Side-chain replacements in a minibinder against a Bacteroidales DNA-binding protein

The target is a DNA-binding protein from Bacteroidales, or possibly one domain of it.

Target sequence: MNGIGWITVAEAARLCGTDELRITLWMNGNHIAYARFDGILMIDGASLAALFSRNRVATIYEDVAQQRGKPGRPGRLRRLLDTPLDTFGLSQRIVRACRELGVFTVEHLLVHLRRFRFSRLYCVRNFGSGSAAETLRRLRQDGLTDSGSPRDFKVLYP

Starting binder sequence: PDENGIQKVIVRVRGKRFLVTINYRAELMKITDLDSKKGFTISVSAGEPGKTYEQYEELARSLIRMYLKLKQ

This is the structural model for those sequences.
């Protein structure tokens, strides 16, 4: 993939061992650089290679590809997203504050933080900046943050 | 970049001039072939947040090289 230049969506799919729908989801999520040239969508091969070299994103796409090839078995990302917060390694103070707001799983927490950041959690008793920092550190340990913000998995779950 | 997060620079490749317009807020770049008789402008997605000017320039030069190769 490195040094292949600009390629079509079909070529990107073949190189990645996936279908064009997956490549299009990556385009719509702004995970790879692309341009329309003469009515044809072209992918920057260097950005595609970089996407595969990043551990965080490669893990996500590997899990989705495994689910497509093995129906009925959830991948590592889906299992991680379904993890109850009380088993995720967060302090009980954080878990209780999240429960008060109806945030019970890792996925709930990511969606909540994307929409509200910590503005609502700061309204819960005993939840302050230290708890927010601990929450972000824990999410980072599993690759669930980007530059201190919760990751957007919309491209992976249309 | 100006007050709207837009930066314009001229990039020369193989003696030809291209206007590269970077919109940092939209994470998009436009490339205009200034020496083309018909004009050519295309929008290019950044493919990640927070690209630096140097990263945008590298992406622009990569696309321009493909464009010039296809014109031959």
């Amino acid at each position: 993939m490195n040094g292949i230049g600009w390629i079509t969506v079909a070529e990107a799919a073949r190189l990645c061992g996936t279908d064009e729908l997956r490549i299009t989801l990556w385009m719509n999520g702004n995970h790879i650089a692309y341009a329309r040239f003469d009515g044809i969508l072209m992918i920057d091969g260097a950005s595609l290679a970089a996407l595969f070299s990043r551990n965080r994103v490669a893990t996500i796409y590997e899990d989705v590809a495994q689910q497509r090839g093995k129906p009925g078995r959830p991948g590592r990302l889906r299992r991680l997203l379904d993890t109850p917060l009380d088993t995720f390694g967060l302090s009980q103070r954080i878990v209780r504050a999240c429960r008060e707001l109806g945030v019970f799983t890792v996925e709930h927490l990511l969606v909540h933080l994307r929409r509200f950041r910590f503005s609502r959690l700061y309204c819960v008793r005993n939840f302050g900046s230290g708890s927010a920092a601990e929450t972000l550190r824990r999410l980072r340990q599993d690759g669930l943050t980007d530059s201190g913000s919760p990751r957007d998995f919309k491209v992976l779950y249309p | 970049p100006d007050e709207n997060g837009i930066q314009k620079v001229i990039v020369r490749v193989r003696g030809k001039r291209f206007l590269v317009t970077i919109n940092y807020r939209a994470e998009l770049m436009k490339i205009t072939d200034l020496d083309s008789k018909k004009g050519f402008t295309i929008s290019v997605s950044a493919g990640e947040p927070g690209k630096t000017y140097e990263q945008y320039e590298e992406l622009a030069r990569s696309l321009i090289r493909m464009y010039l190769k296809l014109k031959q």

Nothing here is measured: the structures and the effects on binding are all a model's predictions.

The first step is V44L, in the binder's fourth strand, where Val44 rests against the target's Ala35. Predicted affinity falls sharply, and the starting design remains the current lead. The model cannot place the variant on the target with confidence. Leucine is also hydrophobic, so the loss suggests that this site depends on valine's compact shape or its preference for strands.

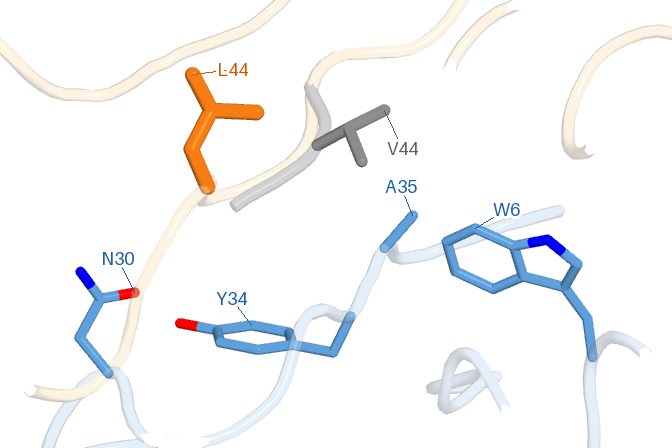
V44L laid onto the earlier pose near target Tyr34 and Ala35, with the old side chain gray, the new one orange and target residues blue. The close-ups each come from a single predicted structure, whose polar contacts are dashed; the description keeps to bonds found in a majority of the models.

L59V alters the binder's first helix, where Leu59 lies against the target's Trp6, Ala33 and Asp44. The variant is much less likely to bind, by the model. No reliable complex emerges. Valine is shorter and less comfortable in a helix, so it may fail to cover the patch that leucine reaches.

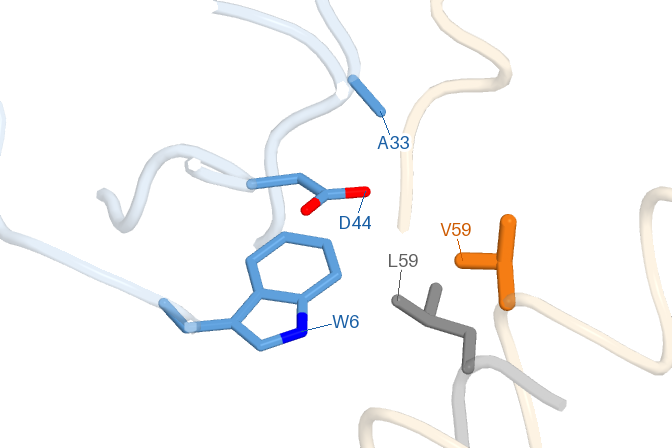
L59V with target Trp6, Ala33 and Asp44.

G47Q adds a side chain in a binder loop, where the backbone of Gly47 hydrogen-bonds to the target's Asn30. Predicted binding is greatly reduced, and the binder's position becomes uncertain. Glycine fits tight spaces and adopts backbone angles that other residues resist, and either property could matter here.

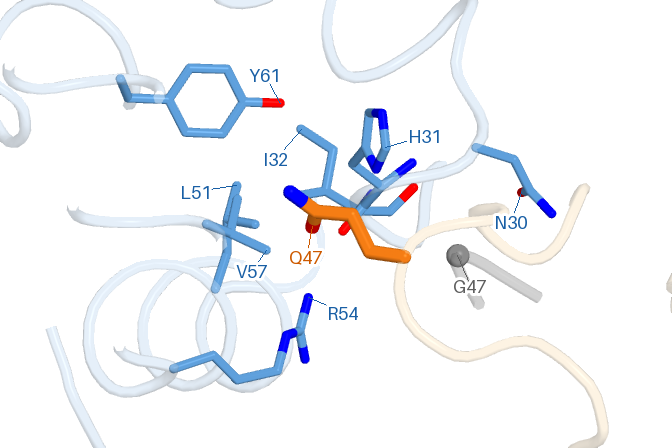
G47Q laid onto the earlier pose, near target Asn30, His31, Ile32 and Arg54.

G47L puts a hydrophobic residue in place of the same glycine, the partner of target Asn30. It comes out far behind in the prediction, again without a dependable arrangement of the two chains. Since polar and nonpolar replacements fare alike, the likelier problem is crowding or strain in the loop.

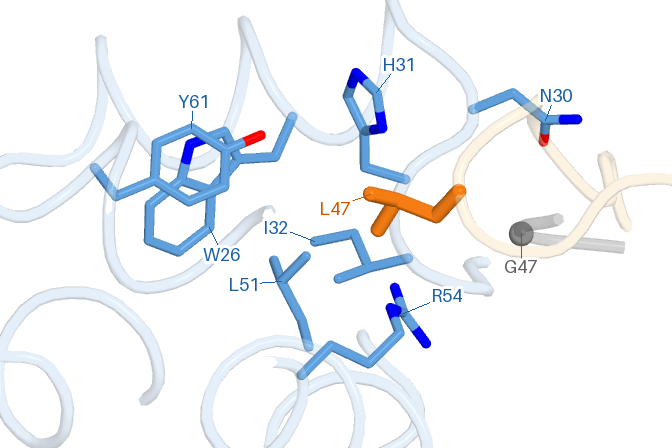
G47L laid onto the earlier pose, near target Trp26, Asn30, His31 and Ile32.

The next step is S45V, in the fourth strand. Binder Ser45 leans on the target's Tyr34, and their backbones share a hydrogen bond. Predicted affinity falls, and the model settles on no clear complex. Valine usually suits strands, but its branch close to the backbone may fit poorly where these two chains meet.

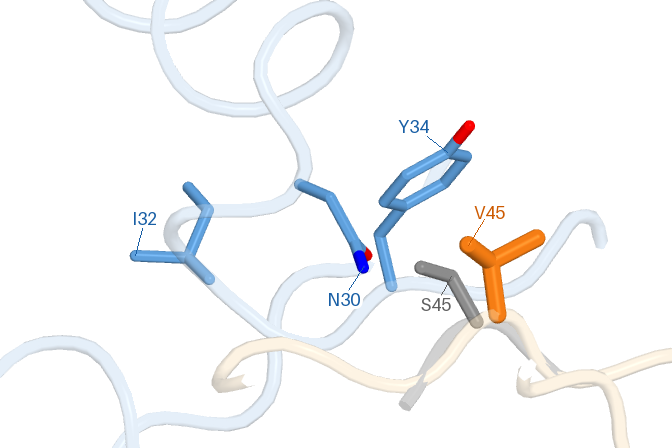
S45V laid onto the earlier pose, with target Asn30, Ile32 and Tyr34.

E48I replaces Glu48, a binder loop residue that only grazes the target's Asn30. The variant is less likely to bind, by the model, and cannot be positioned reliably. So faint an original contact does not explain the loss, though a hydrophobic side chain branched at its first carbon might disturb the loop.

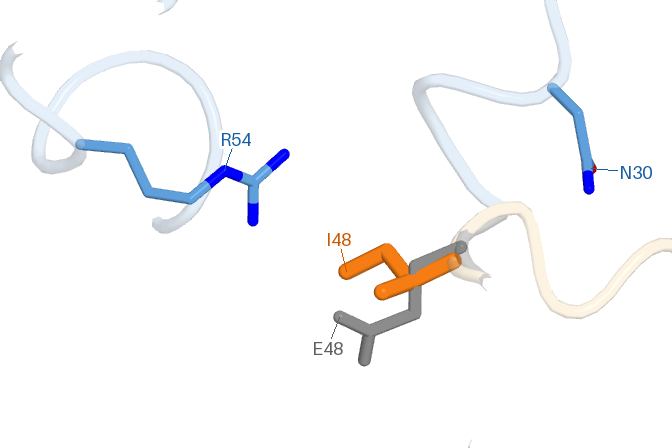
E48I laid onto the earlier pose, with target Asn30 and Arg54.

F40L removes an aromatic ring from a binder loop, where Phe40 meets the target's Phe37. Predicted binding is essentially unchanged, and the replacement is not kept. Leu40 has no consistent contact with the target. Elsewhere, binder Lys30 gains a hydrogen bond to the backbone of target Cys123, and binder Leu63 reaches target Ala35. Either the ring contributes little or these contacts make up for it.

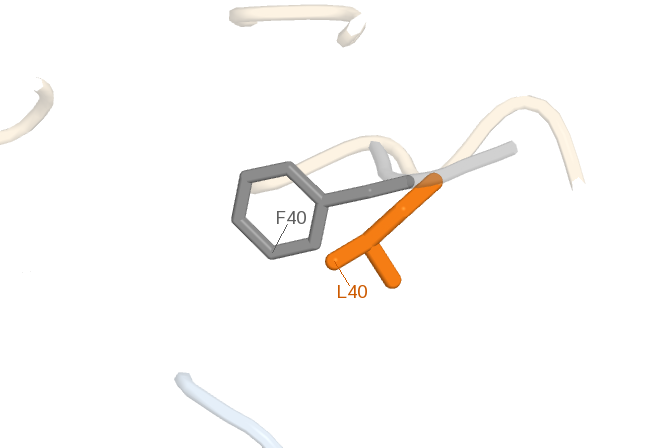
F40L with the old binder laid onto the new pose and no target residue near enough to draw.

V44T swaps a methyl group for a hydroxyl on the binder valine that touches target Ala35. Predicted affinity drops steeply, and the model offers no trustworthy placement. Threonine has nearly the shape of valine and also favors strands, so the result points to a need for nonpolar surface. Burying a hydroxyl against alanine would cost it its bonds to water with little in return.

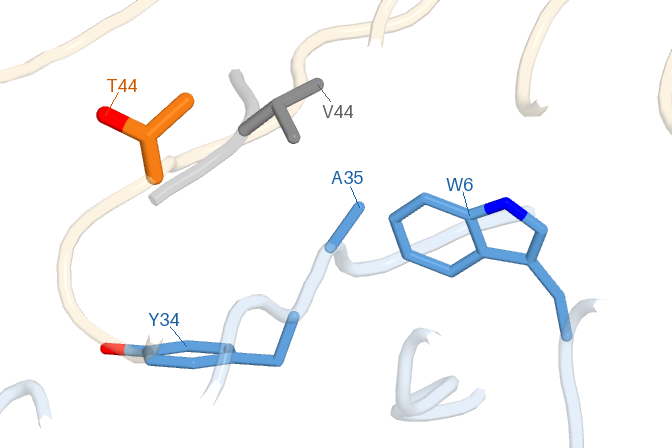
V44T laid onto the earlier pose, with target Trp6, Tyr34 and Ala35.

E48P returns to the binder glutamate that brushes target Asn30. The variant comes out about level in the prediction and is not carried forward. Pro48 settles against the target's His31. The loop apparently can do without the negative charge and accepts a constrained backbone here, although the new contact brings no clear benefit.

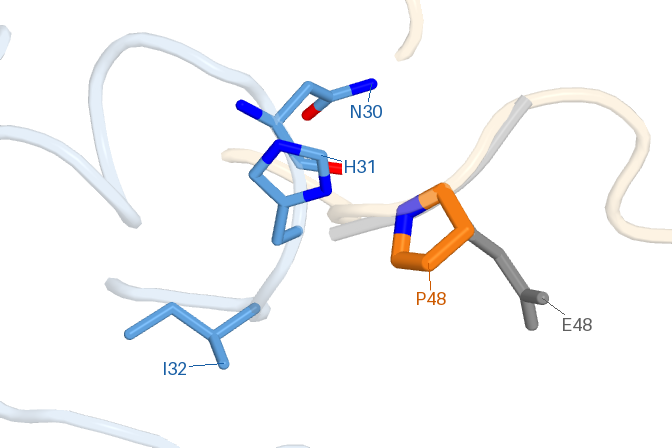
E48P with the old binder laid onto the new pose, beside target Asn30, His31 and Ile32.

E48Q keeps the length of that glutamate, at the fringe of target Asn30, while removing its charge. Predicted affinity holds roughly steady, so the starting design is still the current lead. The backbone of Gln48 hydrogen-bonds with Asn30, including its backbone. Binder Ser45 also gains a hydrogen bond to the backbone of target Tyr34, and binder Leu63 meets target Ala35. Added hydrogen bonds need not help, perhaps because they only replace bonds to water.

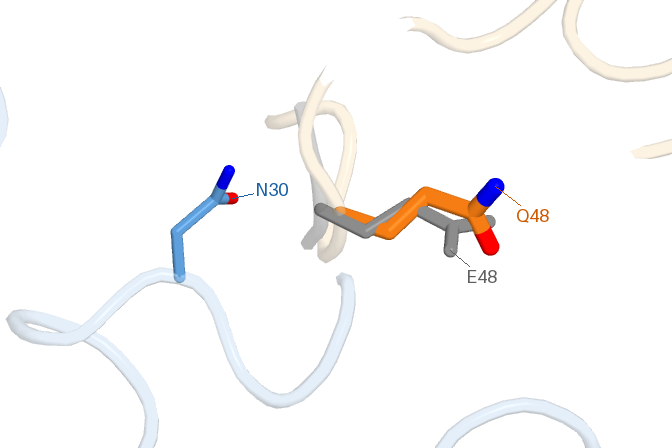
E48Q with the old binder laid onto the new pose, beside target Asn30.

G47Y brings an aromatic ring to the binder position where glycine's backbone bonds to target Asn30. By the model, this variant is far less likely to bind, and its place on the target is unresolved. Glutamine, leucine and tyrosine differ widely in chemistry, which strengthens the inference that glycine's small size or flexibility is what counts.

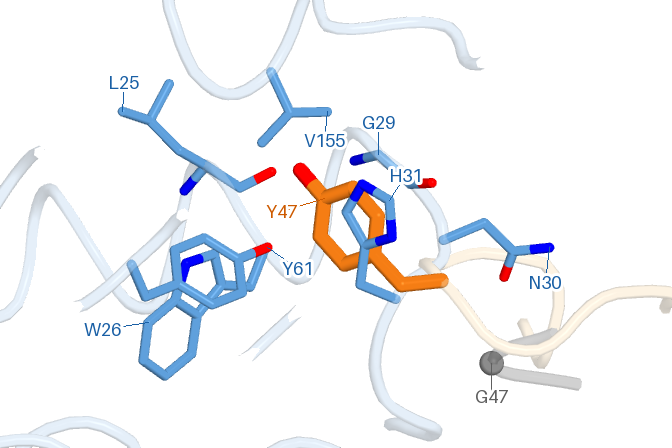
G47Y laid onto the earlier pose, near target Trp26, Gly29, Asn30 and His31.

V44Y places tyrosine where binder Val44 sits against target Ala35. Predicted binding is reduced, though less severely than with leucine or threonine, and no convincing complex forms. Why the largest of these residues costs least is unexplained. Together, the variants suggest a site suited to valine's combination of shape and hydrophobicity.

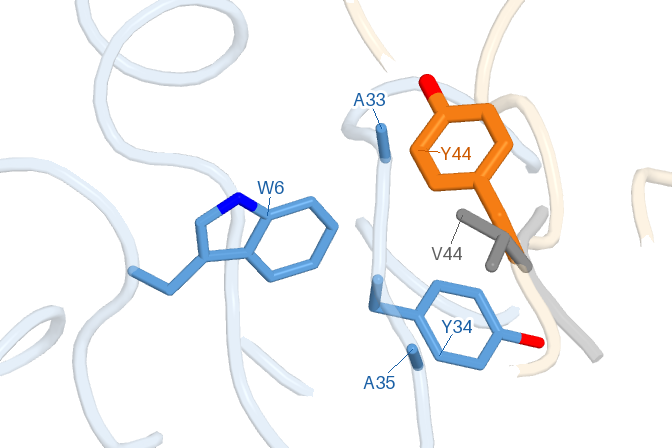
V44Y laid onto the earlier pose, with target Trp6, Ala33, Tyr34 and Ala35.

S43M changes the neighboring strand residue, binder Ser43, which has only glancing contact with the target's Tyr34, Ala35 and Arg36. Predicted affinity rises, and this variant becomes the current lead. Met43 forms a hydrogen bond with Arg36, backbone to backbone. Binder Ala26 now touches target Arg120, and binder Leu63 touches target Ala35. As the new bond involves no side-chain atoms, methionine may act indirectly, by helping the two strands pair.

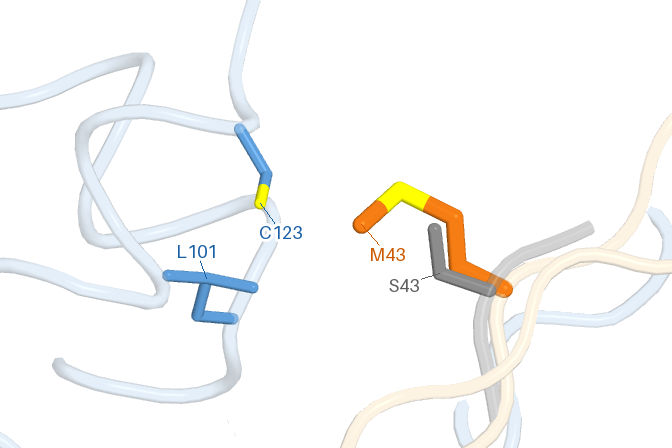
S43M with the old binder laid onto the new pose, near target Leu101 and Cys123.

S62V, made with Met43 in place, removes the hydroxyl of Ser62, a residue in the binder's helix that hydrogen-bonds to the target's Trp6. The variant comes out far behind in the prediction and is dropped. The model no longer finds a well-defined complex. Valine's side chain cannot form a hydrogen bond and may also crowd the tryptophan, so a small polar residue seems to suit this spot despite its hydrophobic neighbors.

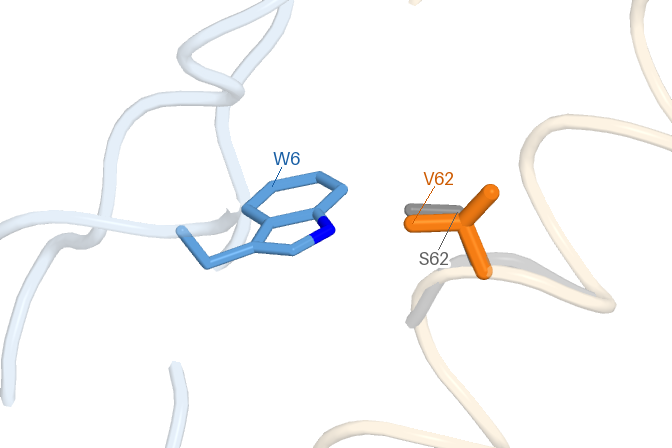
S62V laid onto the earlier pose, with target Trp6.

E27P lies in the binder's third strand. In the current lead, Glu27 hydrogen-bonds to target Asn30, forms a salt bridge with target Arg115 and bonds through its backbone to target Arg120. Predicted binding is strongly reduced, leaving the binder without a secure placement. Proline removes the charge and tends to distort strands, and this step cannot separate those possible causes.

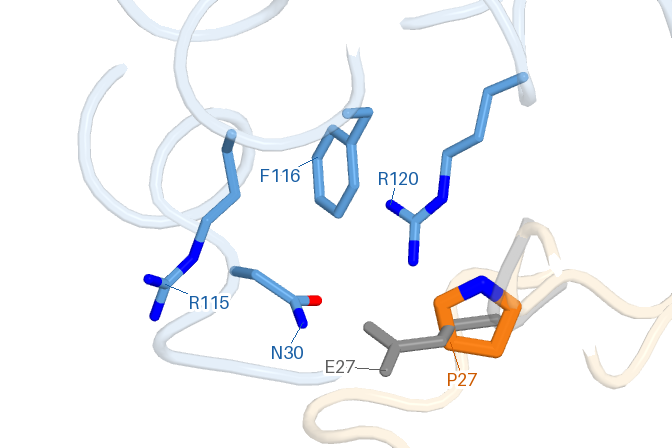
E27P with target Asn30, Arg115, Phe116 and Arg120.

A46E introduces a charge at Ala46, a binder loop residue in light contact with the target's Asn30, Ala33 and Arg120. Predicted affinity falls a long way, and the modelled complex is too uncertain to interpret. Although an arginine is nearby, glutamate may lack the room or the orientation to pair with it. Light contact evidently does not mean that a position is free to change.

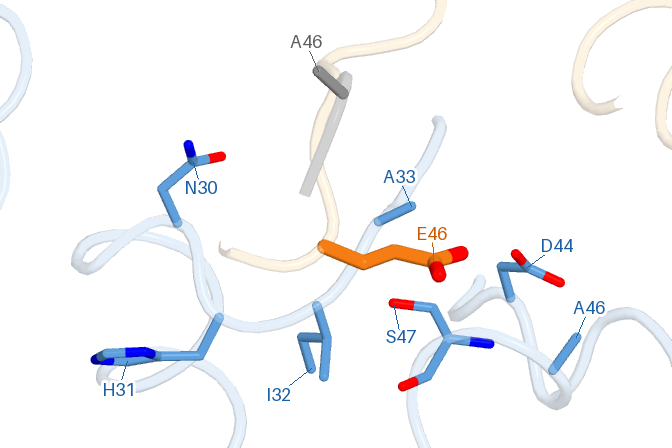
A46E laid onto the earlier pose, near target Asn30, His31, Ala33 and Asp44.

S45Y revisits binder Ser45, which in the current lead touches target Tyr34, pairs with its backbone and hydrogen-bonds to target Arg120. Predicted binding is greatly improved, and the variant, carrying both Met43 and Tyr45, becomes the current lead. Tyr45 keeps the contacts with Tyr34 and trades the hydrogen bond to Arg120 for close packing against that arginine and target Leu101. Its ring probably covers surface that neither serine nor valine can reach, without valine's branch beside the backbone.

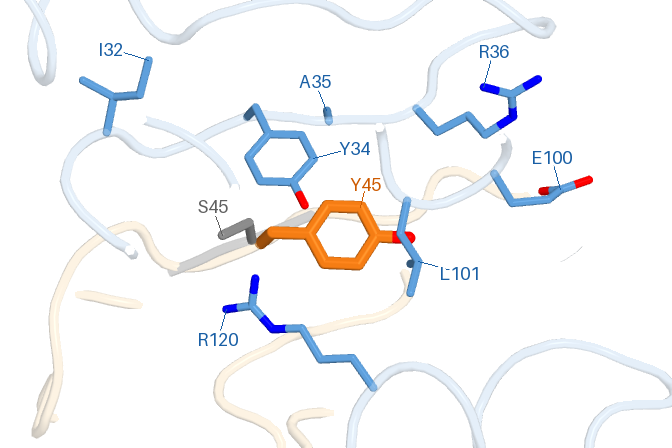
S45Y with target Tyr34, Arg36, Leu101 and Arg120.

L63A shortens Leu63, which projects from the binder's helix toward the target's Trp6 and Ala35 and touches both. The variant comes out ahead in the prediction and takes over as the current lead. Ala63 contacts target Trp6 and Phe37, and the backbone of binder Ser62 gains a hydrogen bond to Trp6. Meanwhile, binder Glu27 loses its hydrogen bond to target Asn30, and binder Phe40 and Leu59 lose contact with target Phe37 and Asp44, respectively. Alanine is small and favors helices, so it may let the helix settle in a way that outweighs these losses.

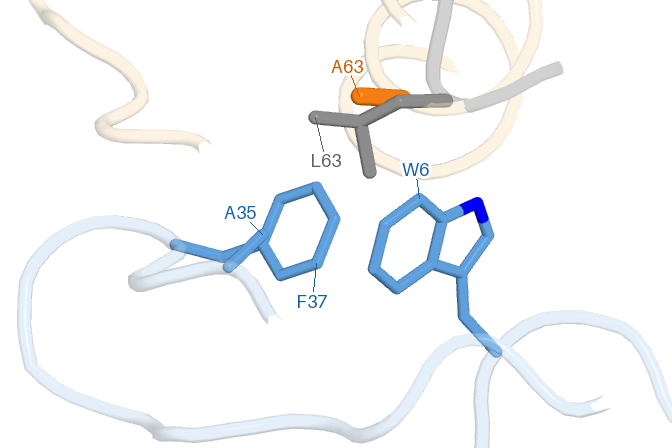
L63A with target Trp6, Ala35 and Phe37.

M43N substitutes a short polar side chain for binder Met43, whose backbone pairs with that of target Arg36. The variant is less likely to bind, by the model, and methionine stays. Asn43 retains the bond to Arg36, but the backbone of binder Glu48 loses a hydrogen bond to target Asn30. The contacts at position 43 itself do not explain the difference. Asparagine's weaker preference for strands may unsettle this segment and the loop after it.

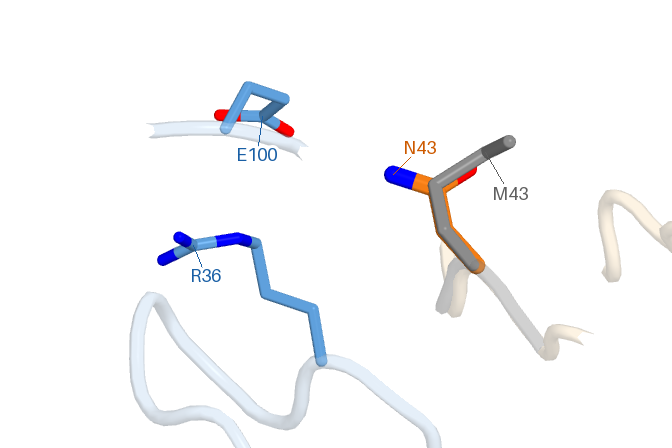
M43N with target Arg36 and Glu100.

The best design overall carries S43M, S45Y and L63A. It comes out far ahead of the starting design in the prediction, and the model is confident of its interface.

Final binder sequence: PDENGIQKVIVRVRGKRFLVTINYRAELMKITDLDSKKGFTIMVYAGEPGKTYEQYEELARSAIRMYLKLKQ

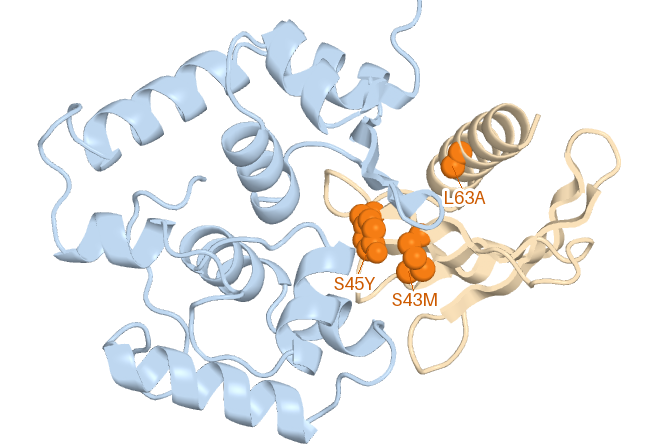
The whole final complex, with the target pale blue, the binder pale orange and the side chains changed by S43M, S45Y and L63A as orange spheres.

The predictions favor a binder that lays a strand alongside the target's Tyr34 to Arg36, with backbone hydrogen bonds from binder positions 43 and 45. Among the residues tried, methionine does best at 43. Position 44 calls for compact, nonpolar valine against target Ala35, and position 45 for a tyrosine that reaches from target Tyr34 to Leu101 and Arg120, the replacement with the largest predicted gain. The binder's Ala26 to Leu28 also gather around Arg120, with the acidic Glu27 paired to target Arg115.

The predictions also favor a helix that covers the target's Trp6 and Phe37. Around Trp6, the preferred binder residues are leucine at 59 for reach, serine at 62 for hydrogen bonding and a small alanine at 63. Binder Met66, Tyr67 and Leu70, together with Ile42 from the strand, surround Phe37, though no replacement tests their contribution.

The changes to avoid in the binder, by the model, are a larger or polar residue at 44, valine at 45, 59 or 62, asparagine at 43, proline at 27, glutamate at 46 and a bulky residue in place of Gly47. There is more latitude at position 40, which accepts leucine, and at 48, which accepts proline or glutamine but not isoleucine, although none of these raises predicted affinity.